The target is a tail fiber assembly protein from Lelliottia sp. V104_15, and the sequence used here may be a single domain of it. Its binding site is mostly helical, with aliphatic and aromatic side chains interspersed among serines, threonines and glutamines.

Target sequence: MGKIFYSASKRGFFLEEDKAIYEDASGWPMDALEISQQMYEDLLSGQSNGQQIIPDATGYPVLVTPEVDPKVVTAQNTDQFNRLLIATSAAAFPLQSAVTLGIATSEDQSALAALQQYAIDLANTDLSQNPAAFPAAPAGVKLPI

Starting minibinder, 77 residues in four helices: SEEEEEAEEIIEELKELKEEGDIEGFLEKLEEAERFLERIMGDPKAYLRFLVSYYERLNPDIKDPPFFEIYKKSLAQ

The predicted pose of the binder on its target:
């Protein structure tokens, strides 16, 4: 394999054997810096393991582990919590109403109890985790698609 | 709002039907309440406010069930 270059301005790798093609089109990046084959392979391996390739202060590519924004994580988990709570409450509403009227069957009462326990488990879920460890929903809890 | 007025009317009618012992009428109105809840399910706070009001007014003797406490915490946020 020929020489390998990285351009910080383009955020990409460029092969020397393709240089003529780039010169005929958008141009070879002026900030292209040669990297070793080993560095290229290490960068691609890190990227496949969830790391990001970004330029350092001198324009060379380095691996960084992206930090997840805690506010985004919490917001996404809160949205999922609300969806699960609403779905759980929708399943519980006719069952609780049957209990209120005194017409609930033993099956209705058992289903309601399972939904009540699920709601407790939802409320105890740590929404700051990525992903949150939401409990498995019992029968009757349906999320909109 | 019109939504809050509709919620109030549904809950008050359910309460009256329960007090009258009109189970068939209650179940018919319950279907209307379920359709209303489906229309507002994209607004979690409105949904939970309905449920708190419904349970408080129709089940005044109910002990604080896990749902009720969870609903109040969600509304406080």
């Amino acid at each position: 394999m020929g020489k390998i270059f990285y351009s910080a301005s383009k955020r990409g790798f460029f092969l020397e054997e393709d240089k003529a093609i780039y010169e005929d089109a958008s141009g070879w990046p002026m900030d292209a810096l040669e990297i070793s084959q080993q560095m290229y392979e290490d960068l691609l391996s890190g990227q496949s393991n969830g790391q990001q390739i970004i330029p350092d202060a001198t324009g060379y590519p380095v691996l960084v582990t992206p930090e997840v924004d805690p506010k985004v994580v919490t917001a996404q988990n809160t949205d999922q919590f609300n969806r699960l709570l609403i779905a759980t409450s929708a399943a519980a509403f006719p069952l609780q109403s049957a209990v209120t009227l005194g017409i609930a069957t033993s099956e209705d009462q058992s289903a309601l109890a399972a939904l009540q326990q699920y709601a407790i488990d939802l409320a105890n879920t740590d929404l700051s985790q990525n992903p949150a460890a939401f409990p498995a929903a019992p029968a009757g809890v349906k999320l909109p698609i | 709002s019109e939504e809050e007025e509709e919620a109030e009317e549904i809950i008050e009618e359910l309460k009256e039907l329960k007090e009258e012992g009109d189970i068939e009428g209650f179940l018919e109105k319950l279907e209307e309440a379920e359709r209303f809840l489906e229309r507002i399910m994209g607004d979690p706070k409105a949904y939970l406010r309905f449920l708190v009001s419904y349970y408080e007014r129709l089940n005044p003797d109910i002990k604080d069930p896990p749902f009720f406490e969870i609903y109040k915490k969600s509304l406080a946020q």

Every structure and every binding outcome here is computed from a model of the interface rather than measured. In the starting complex, binder helices 2 and 3 gather around target Phe93, with target Leu101 toward one end of the site and Leu85 and Ile86 toward the other. Binder helix 4 reaches the target stretch from Gln116 to Ala123. All swaps are in the binder, and each variant is compared with the parent sequence, the best design up to that point.

The first variant is E5R+F67L. Binder Glu5, in helix 1, has no lasting contact with the target, while Phe67, in helix 4, lies against target Thr88, Ala92, Leu115, Gln116 and Ala119. Predicted affinity increases, and both swaps enter the parent sequence. Arg5 also stays clear of the target, and Leu67 keeps only Gln116. The reduced contact does not explain the gain, and neither swap can be credited alone.

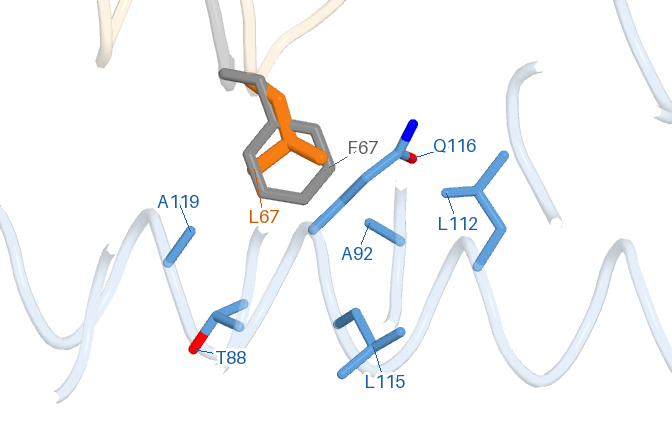
F67L beside target Thr88, Ala92, Gln116 and Ala119, with the old side chain gray, the new one orange and target residues blue. These views use one predicted model apiece and draw its polar contacts as dashes; a bond that most other predictions lack is treated as absent in the text.

F26M+Y71F alters two aromatic residues. Binder Phe26, in helix 2, rests on target Leu101, and Tyr71, in helix 4, contacts target Leu85 and hydrogen bonds to Ser89. The pair is predicted to destabilize the complex greatly. Both replacements keep their neighbours, and binder Leu30 now reaches Leu101, but Phe71 has no hydroxyl to offer Ser89. The lost bond is a plausible cause, although the flexible Met26 may contribute.

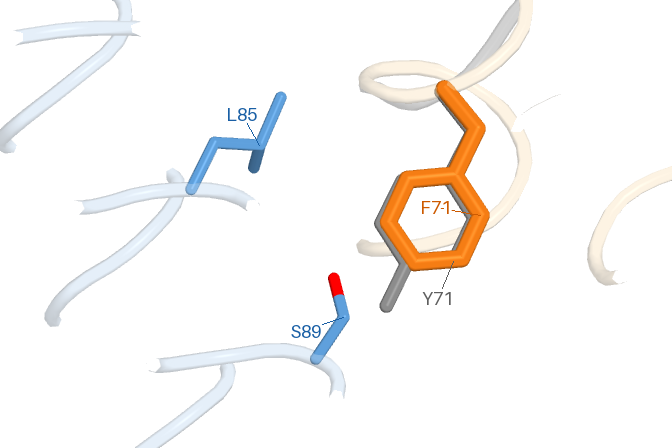
Y71F with target Leu85 and Ser89.

I70L moves the branch point of a helix 4 side chain that sits among target Leu85, Ala119, Ile120 and Ala123. This variant is inferior by the score. Leu70 still meets the alanines but loses Leu85 and Ile120. Because the two isomers are alike in size and hydrophobicity, shape appears to matter here.

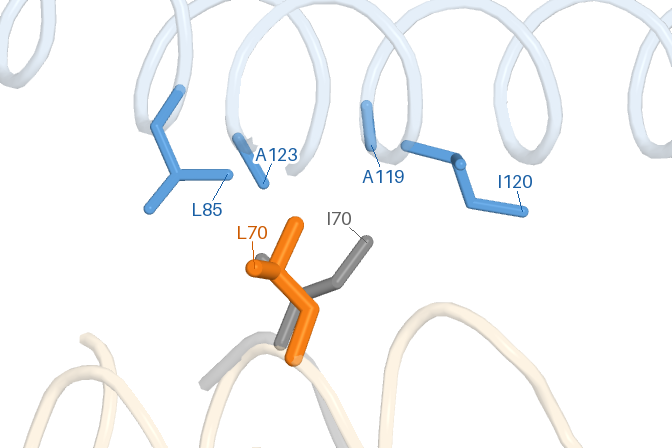
I70L among target Leu85, Ala119, Ile120 and Ala123.

In helix 2, A33I enlarges an alanine that touches target Phe93. Predicted affinity decreases sharply. Ile33 still contacts the ring, so no lost partner accounts for the result. Binder Leu30, Leu37, Phe50 and Leu51 also surround Phe93, and there may be little room for a branched side chain among them.

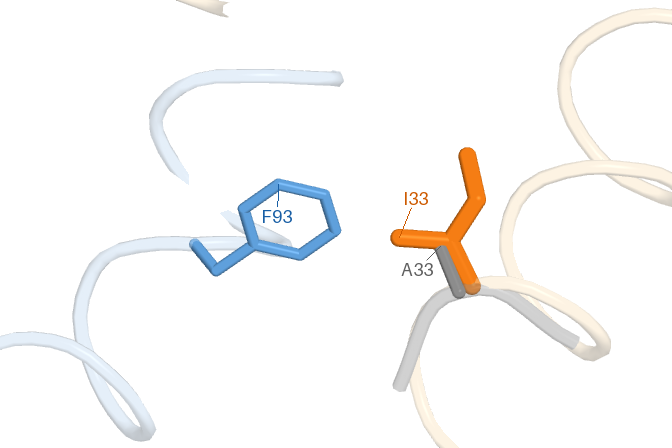
A33I next to target Phe93.

L37K+L67M replaces binder Leu37, which meets target Phe93 from helix 2, and Leu67, which meets target Gln116. The variant is far inferior by the score. The model cannot place it reliably on the target, so its contacts are unknown. A lysine charge in the nonpolar cluster around Phe93 could be costly, but its effect cannot be separated from that of Met67.

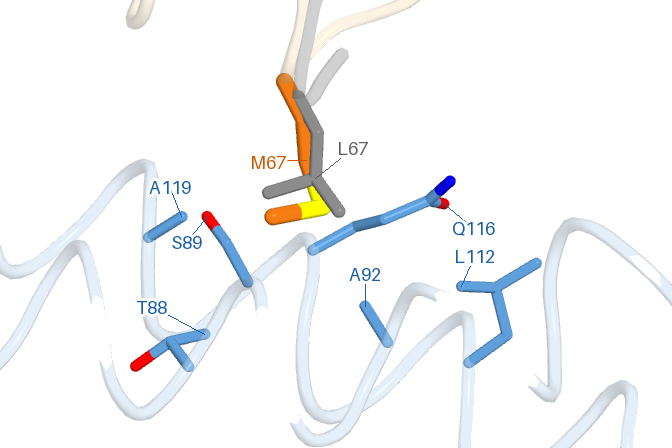
L67M near target Thr88, Ala92, Gln116 and Ala119.

Two conservative swaps make up E34D+S74T. Binder Glu34, in helix 2, lies against target Phe93, and Ser74, in helix 4, only grazes target Phe81 and Leu85. Predicted affinity is essentially unchanged, and the parent sequence is retained. Asp34 keeps the Phe93 contact, while Thr74 settles against Leu85. Both swaps seem tolerated, unless opposing effects cancel.

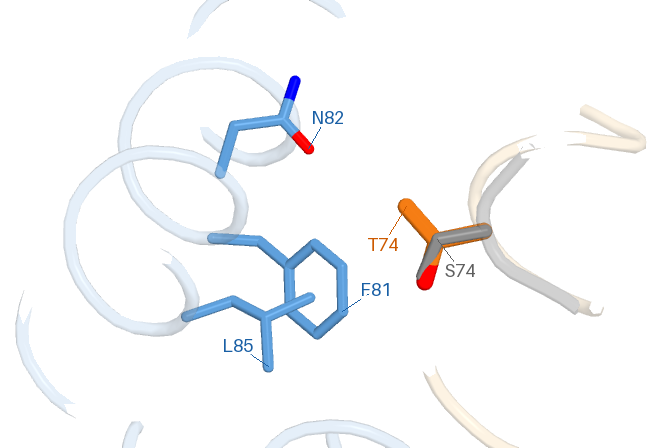
S74T with target Phe81, Asn82 and Leu85.

L48V shortens a helix 3 residue that covers target Leu85 and Ile86. The swap is predicted to destabilize the complex. Val48 makes no persistent contact with the target, which suggests that it is too short to reach this hydrophobic patch.

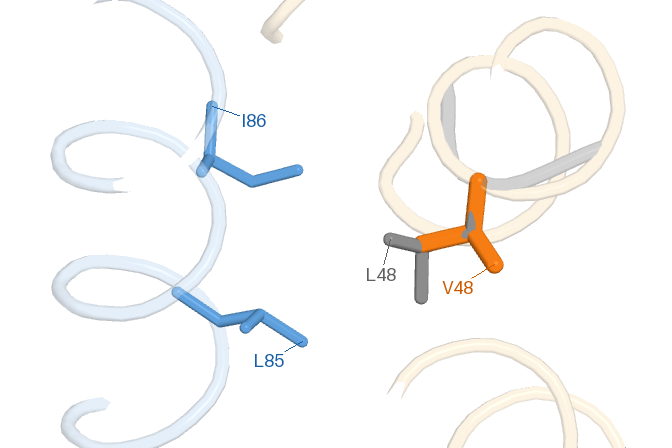
L48V opposite target Leu85 and Ile86.

L48A trims the same leucine, the partner of target Leu85 and Ile86, to a methyl group. Predicted affinity decreases. Ala48 loses the patch, and binder Ile70 loses target Ile120. New contacts from binder Met41, Tyr47 and Leu67 to target Pro144, Ser89 and Ala119, respectively, evidently do not compensate. Since alanine suits a helix well, insufficient reach is the likelier reason for both results at position 48.

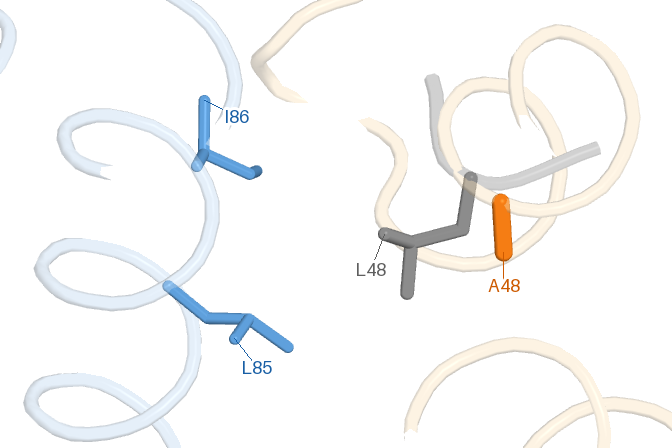
L48A opposite target Leu85 and Ile86.

Y55D+I70V changes binder Tyr55, which leans on target Gln116's counterpart in the preceding helical stretch, Gln96, and Ile70, with its contacts to target Leu85, Ala119, Ile120 and Ala123. By the score, the result is inferior to the parent sequence. Val70 preserves all those partners, whereas Asp55, in helix 3, hardly reaches Gln96. Loss of the broad tyrosine ring is the more visible explanation, though the smaller valine may also fit less closely.

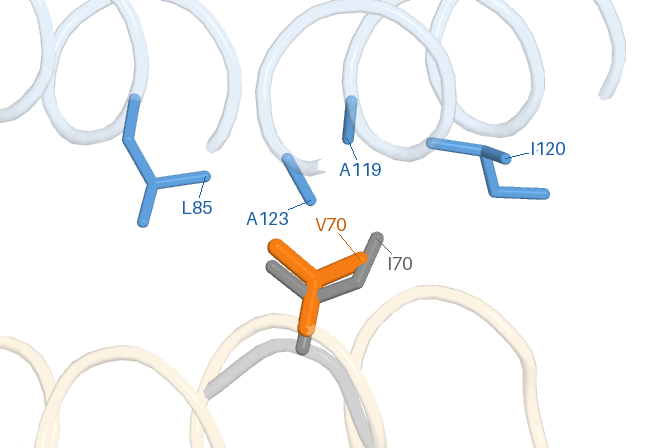
I70V among target Leu85, Ala119, Ile120 and Ala123.

E34Q+Y55D neutralizes the glutamate beside target Phe93 and replaces the tyrosine at target Gln96. A large decrease in predicted affinity follows. Gln34 stays on Phe93, Asp55 has no stable target contact, and binder Met41 and Pro44 pick up target Pro144 and Ile86, respectively. Both Asp55 variants fare poorly, which implicates that swap without isolating it. The contacts do not clearly explain why this loss is larger.

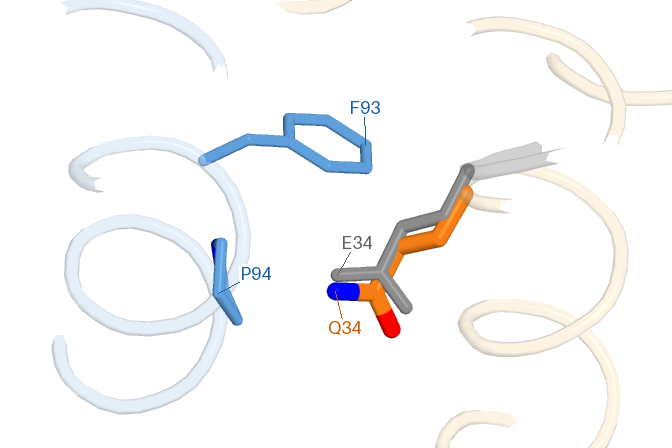
E34Q beside target Phe93 and Pro94.

Both swaps of F26L+L37S fall in helix 2, where Phe26 contacts target Leu101 and Leu37 contacts target Phe93. Together they are predicted to destabilize the complex strongly. Leu26 keeps its partner, but Ser37 disengages and binder Lys18 loses target Thr100. Binder Pro44 gains target Ile86, and hydrogen bonds appear from binder Tyr47 to the target Ala90 backbone and from binder Ser74 to target Asn82. These additions may be a poor substitute for nonpolar cover over Phe93, although Leu26 could share the blame.

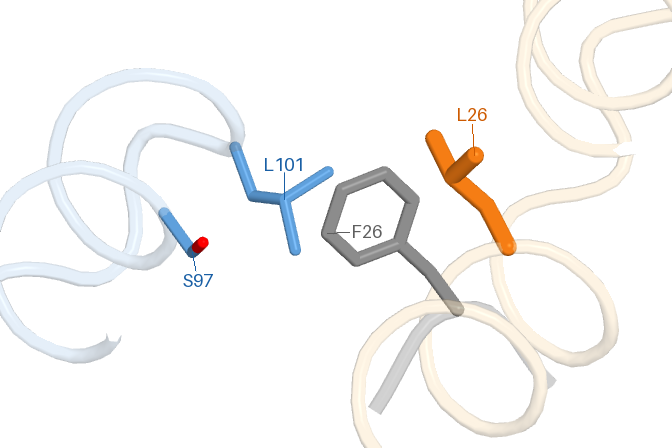
F26L with target Ser97 and Leu101.

I23L+Y71H involves binder Ile23, which touches target Leu101 from helix 2, and Tyr71, the partner of target Leu85 and Ser89. Predicted affinity decreases markedly. Leu23 retains Leu101, and His71 both touches Leu85 and hydrogen bonds to Ser89, yet the binder shifts and its Leu48 loses Leu85. Keeping the bond is thus not enough in this variant. The smaller ring or the altered branching at position 23 may change how the helices sit.

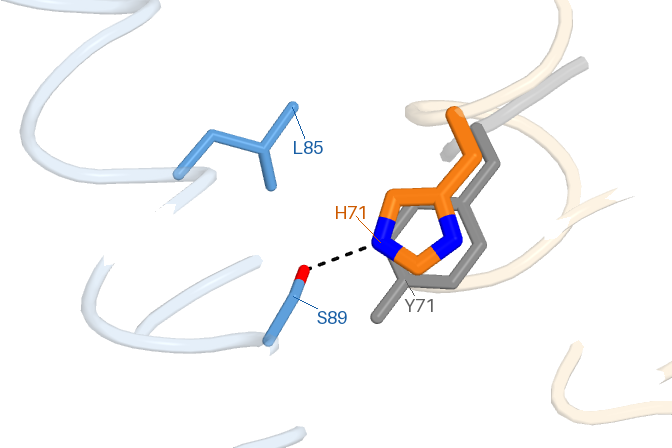
Y71H with target Leu85 and Ser89.

In L51I+L67R, the swapped residues are Leu51, which contacts target Phe93 from helix 3, and Leu67, beside target Gln116. The score places this variant far below the parent sequence. No dependable binding arrangement emerges, so any reason is tentative. Branching near the backbone could disturb the fit around Phe93, or the long, charged arginine could be hard to accommodate.

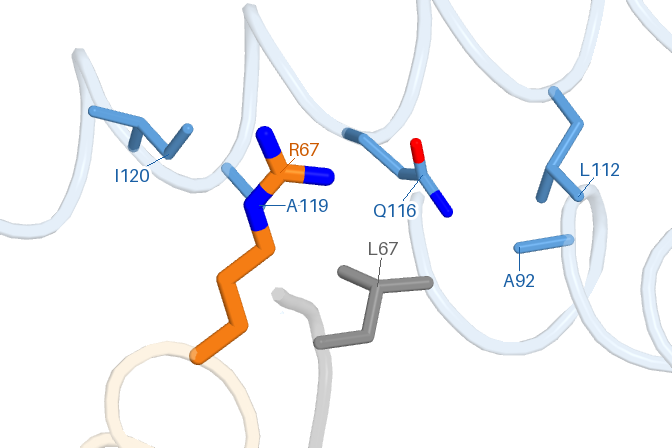
L67R, superimposed on the parent's pose, near target Ala92, Gln116, Ala119 and Ile120.

I70E+Y71M changes neighbours in helix 4: Ile70 bridges target Leu85 and the patch around Ile120, and Tyr71 touches Leu85 while bonding to target Ser89. The combination is predicted to destabilize the complex. Glu70 keeps only target Ala119 and Ala123, and Met71 touches Ser89 without a hydrogen bond. Binder Leu48 also loses Leu85, and Met41 gives way to Pro44 at target Ile86. Binder Leu67 gains target Thr88 and trades its packing against Gln116 for a backbone hydrogen bond. Uncovering Leu85 probably contributes to the loss.

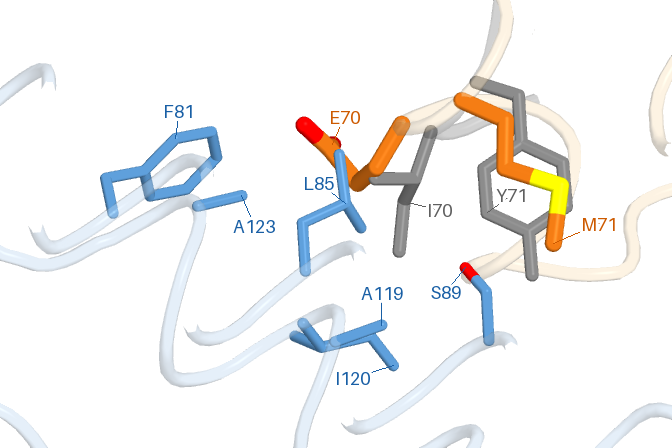
I70E+Y71M with target Leu85, Ser89, Ala119, Ile120 and Ala123.

K18H+S74V acts at opposite ends of the interface. Binder Lys18, in helix 1, rests on target Thr100, and Ser74 brushes target Phe81 and Leu85. The variant is superior by the score and becomes the parent sequence. His18 maintains the Thr100 contact, Val74 engages Phe81, and binder Pro44 adds target Ile86. A nonpolar valine should suit an aromatic ring better than serine does, but the histidine may share in the gain.

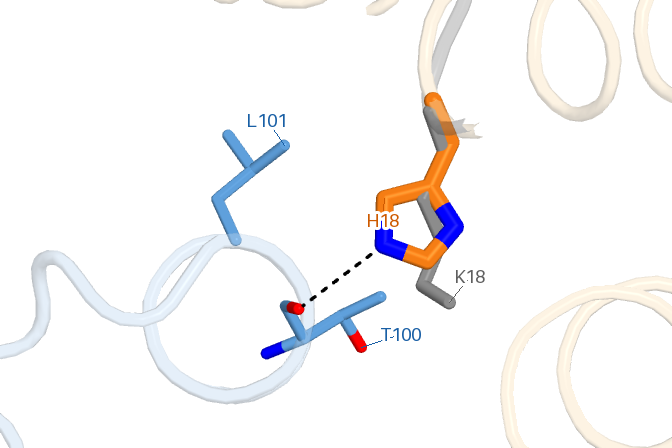
K18H beside target Thr100 and Leu101.

L48F puts an aromatic ring in place of the leucine over target Leu85 and Ile86. It is predicted to stabilize the complex and is carried forward. Phe48 keeps both partners, and binder Tyr55 gains a hydrogen bond to target Gln96. Taken with valine and alanine, the result suggests that a larger hydrophobic side chain covers this patch more fully, perhaps also adjusting the seating of helix 3.

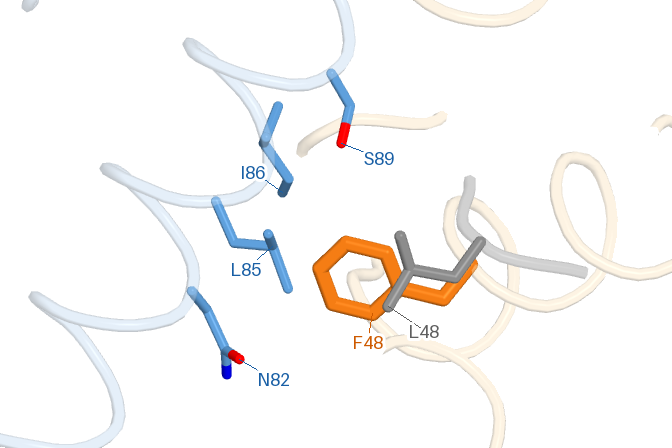
L48F with target Asn82, Leu85, Ile86 and Ser89.

The best design overall is E5R+K18H+L48F+F67L+S74V. It is far superior to the starting design by the score, and its interface is modelled with confidence.

Final sequence: SEEEREAEEIIEELKELHEEGDIEGFLEKLEEAERFLERIMGDPKAYFRFLVSYYERLNPDIKDPPLFEIYKKVLAQ

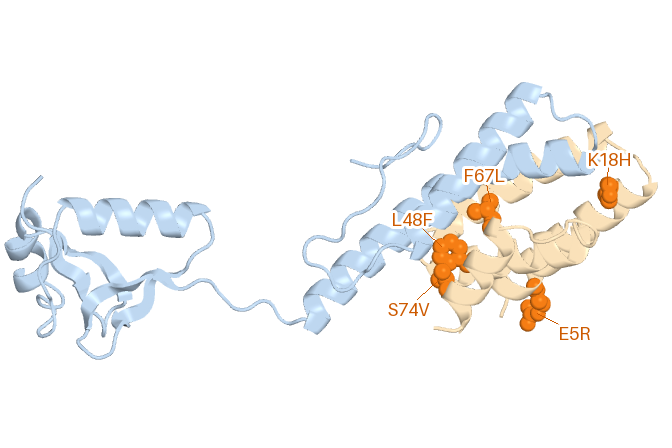
The final complex, with the target pale blue, the binder pale orange and side chains that differ from the start as orange spheres.

Against this target, the predictions favor closely fitted hydrophobic cover with a few polar anchors. Target Phe93 is enclosed by binder Leu30, Ala33, Glu34, Leu37, Phe50, Leu51 and Tyr54, where position 33 is best kept small and position 37 probably nonpolar. Target Leu85 and Ile86 favor a large hydrophobic residue at binder position 48, with phenylalanine the best of those tried, and isoleucine is preferred to leucine at position 70. Binder Ile23, Phe26 and Leu27 cover target Leu101, while binder Tyr54, Tyr55, Asn59 and Tyr71 hydrogen bond to target Ser97, Gln96, Thr100 and Ser89, respectively. Binder Arg5, His18, Leu67 and Val74 are favored, though only as members of paired swaps.

The predictions argue most directly against added bulk at binder position 33 and short side chains at 48. With less certainty, because the swaps come in pairs, they also argue against polar residues at 37, charges at 55, 67 or 70, and replacement of Phe26 or Tyr71.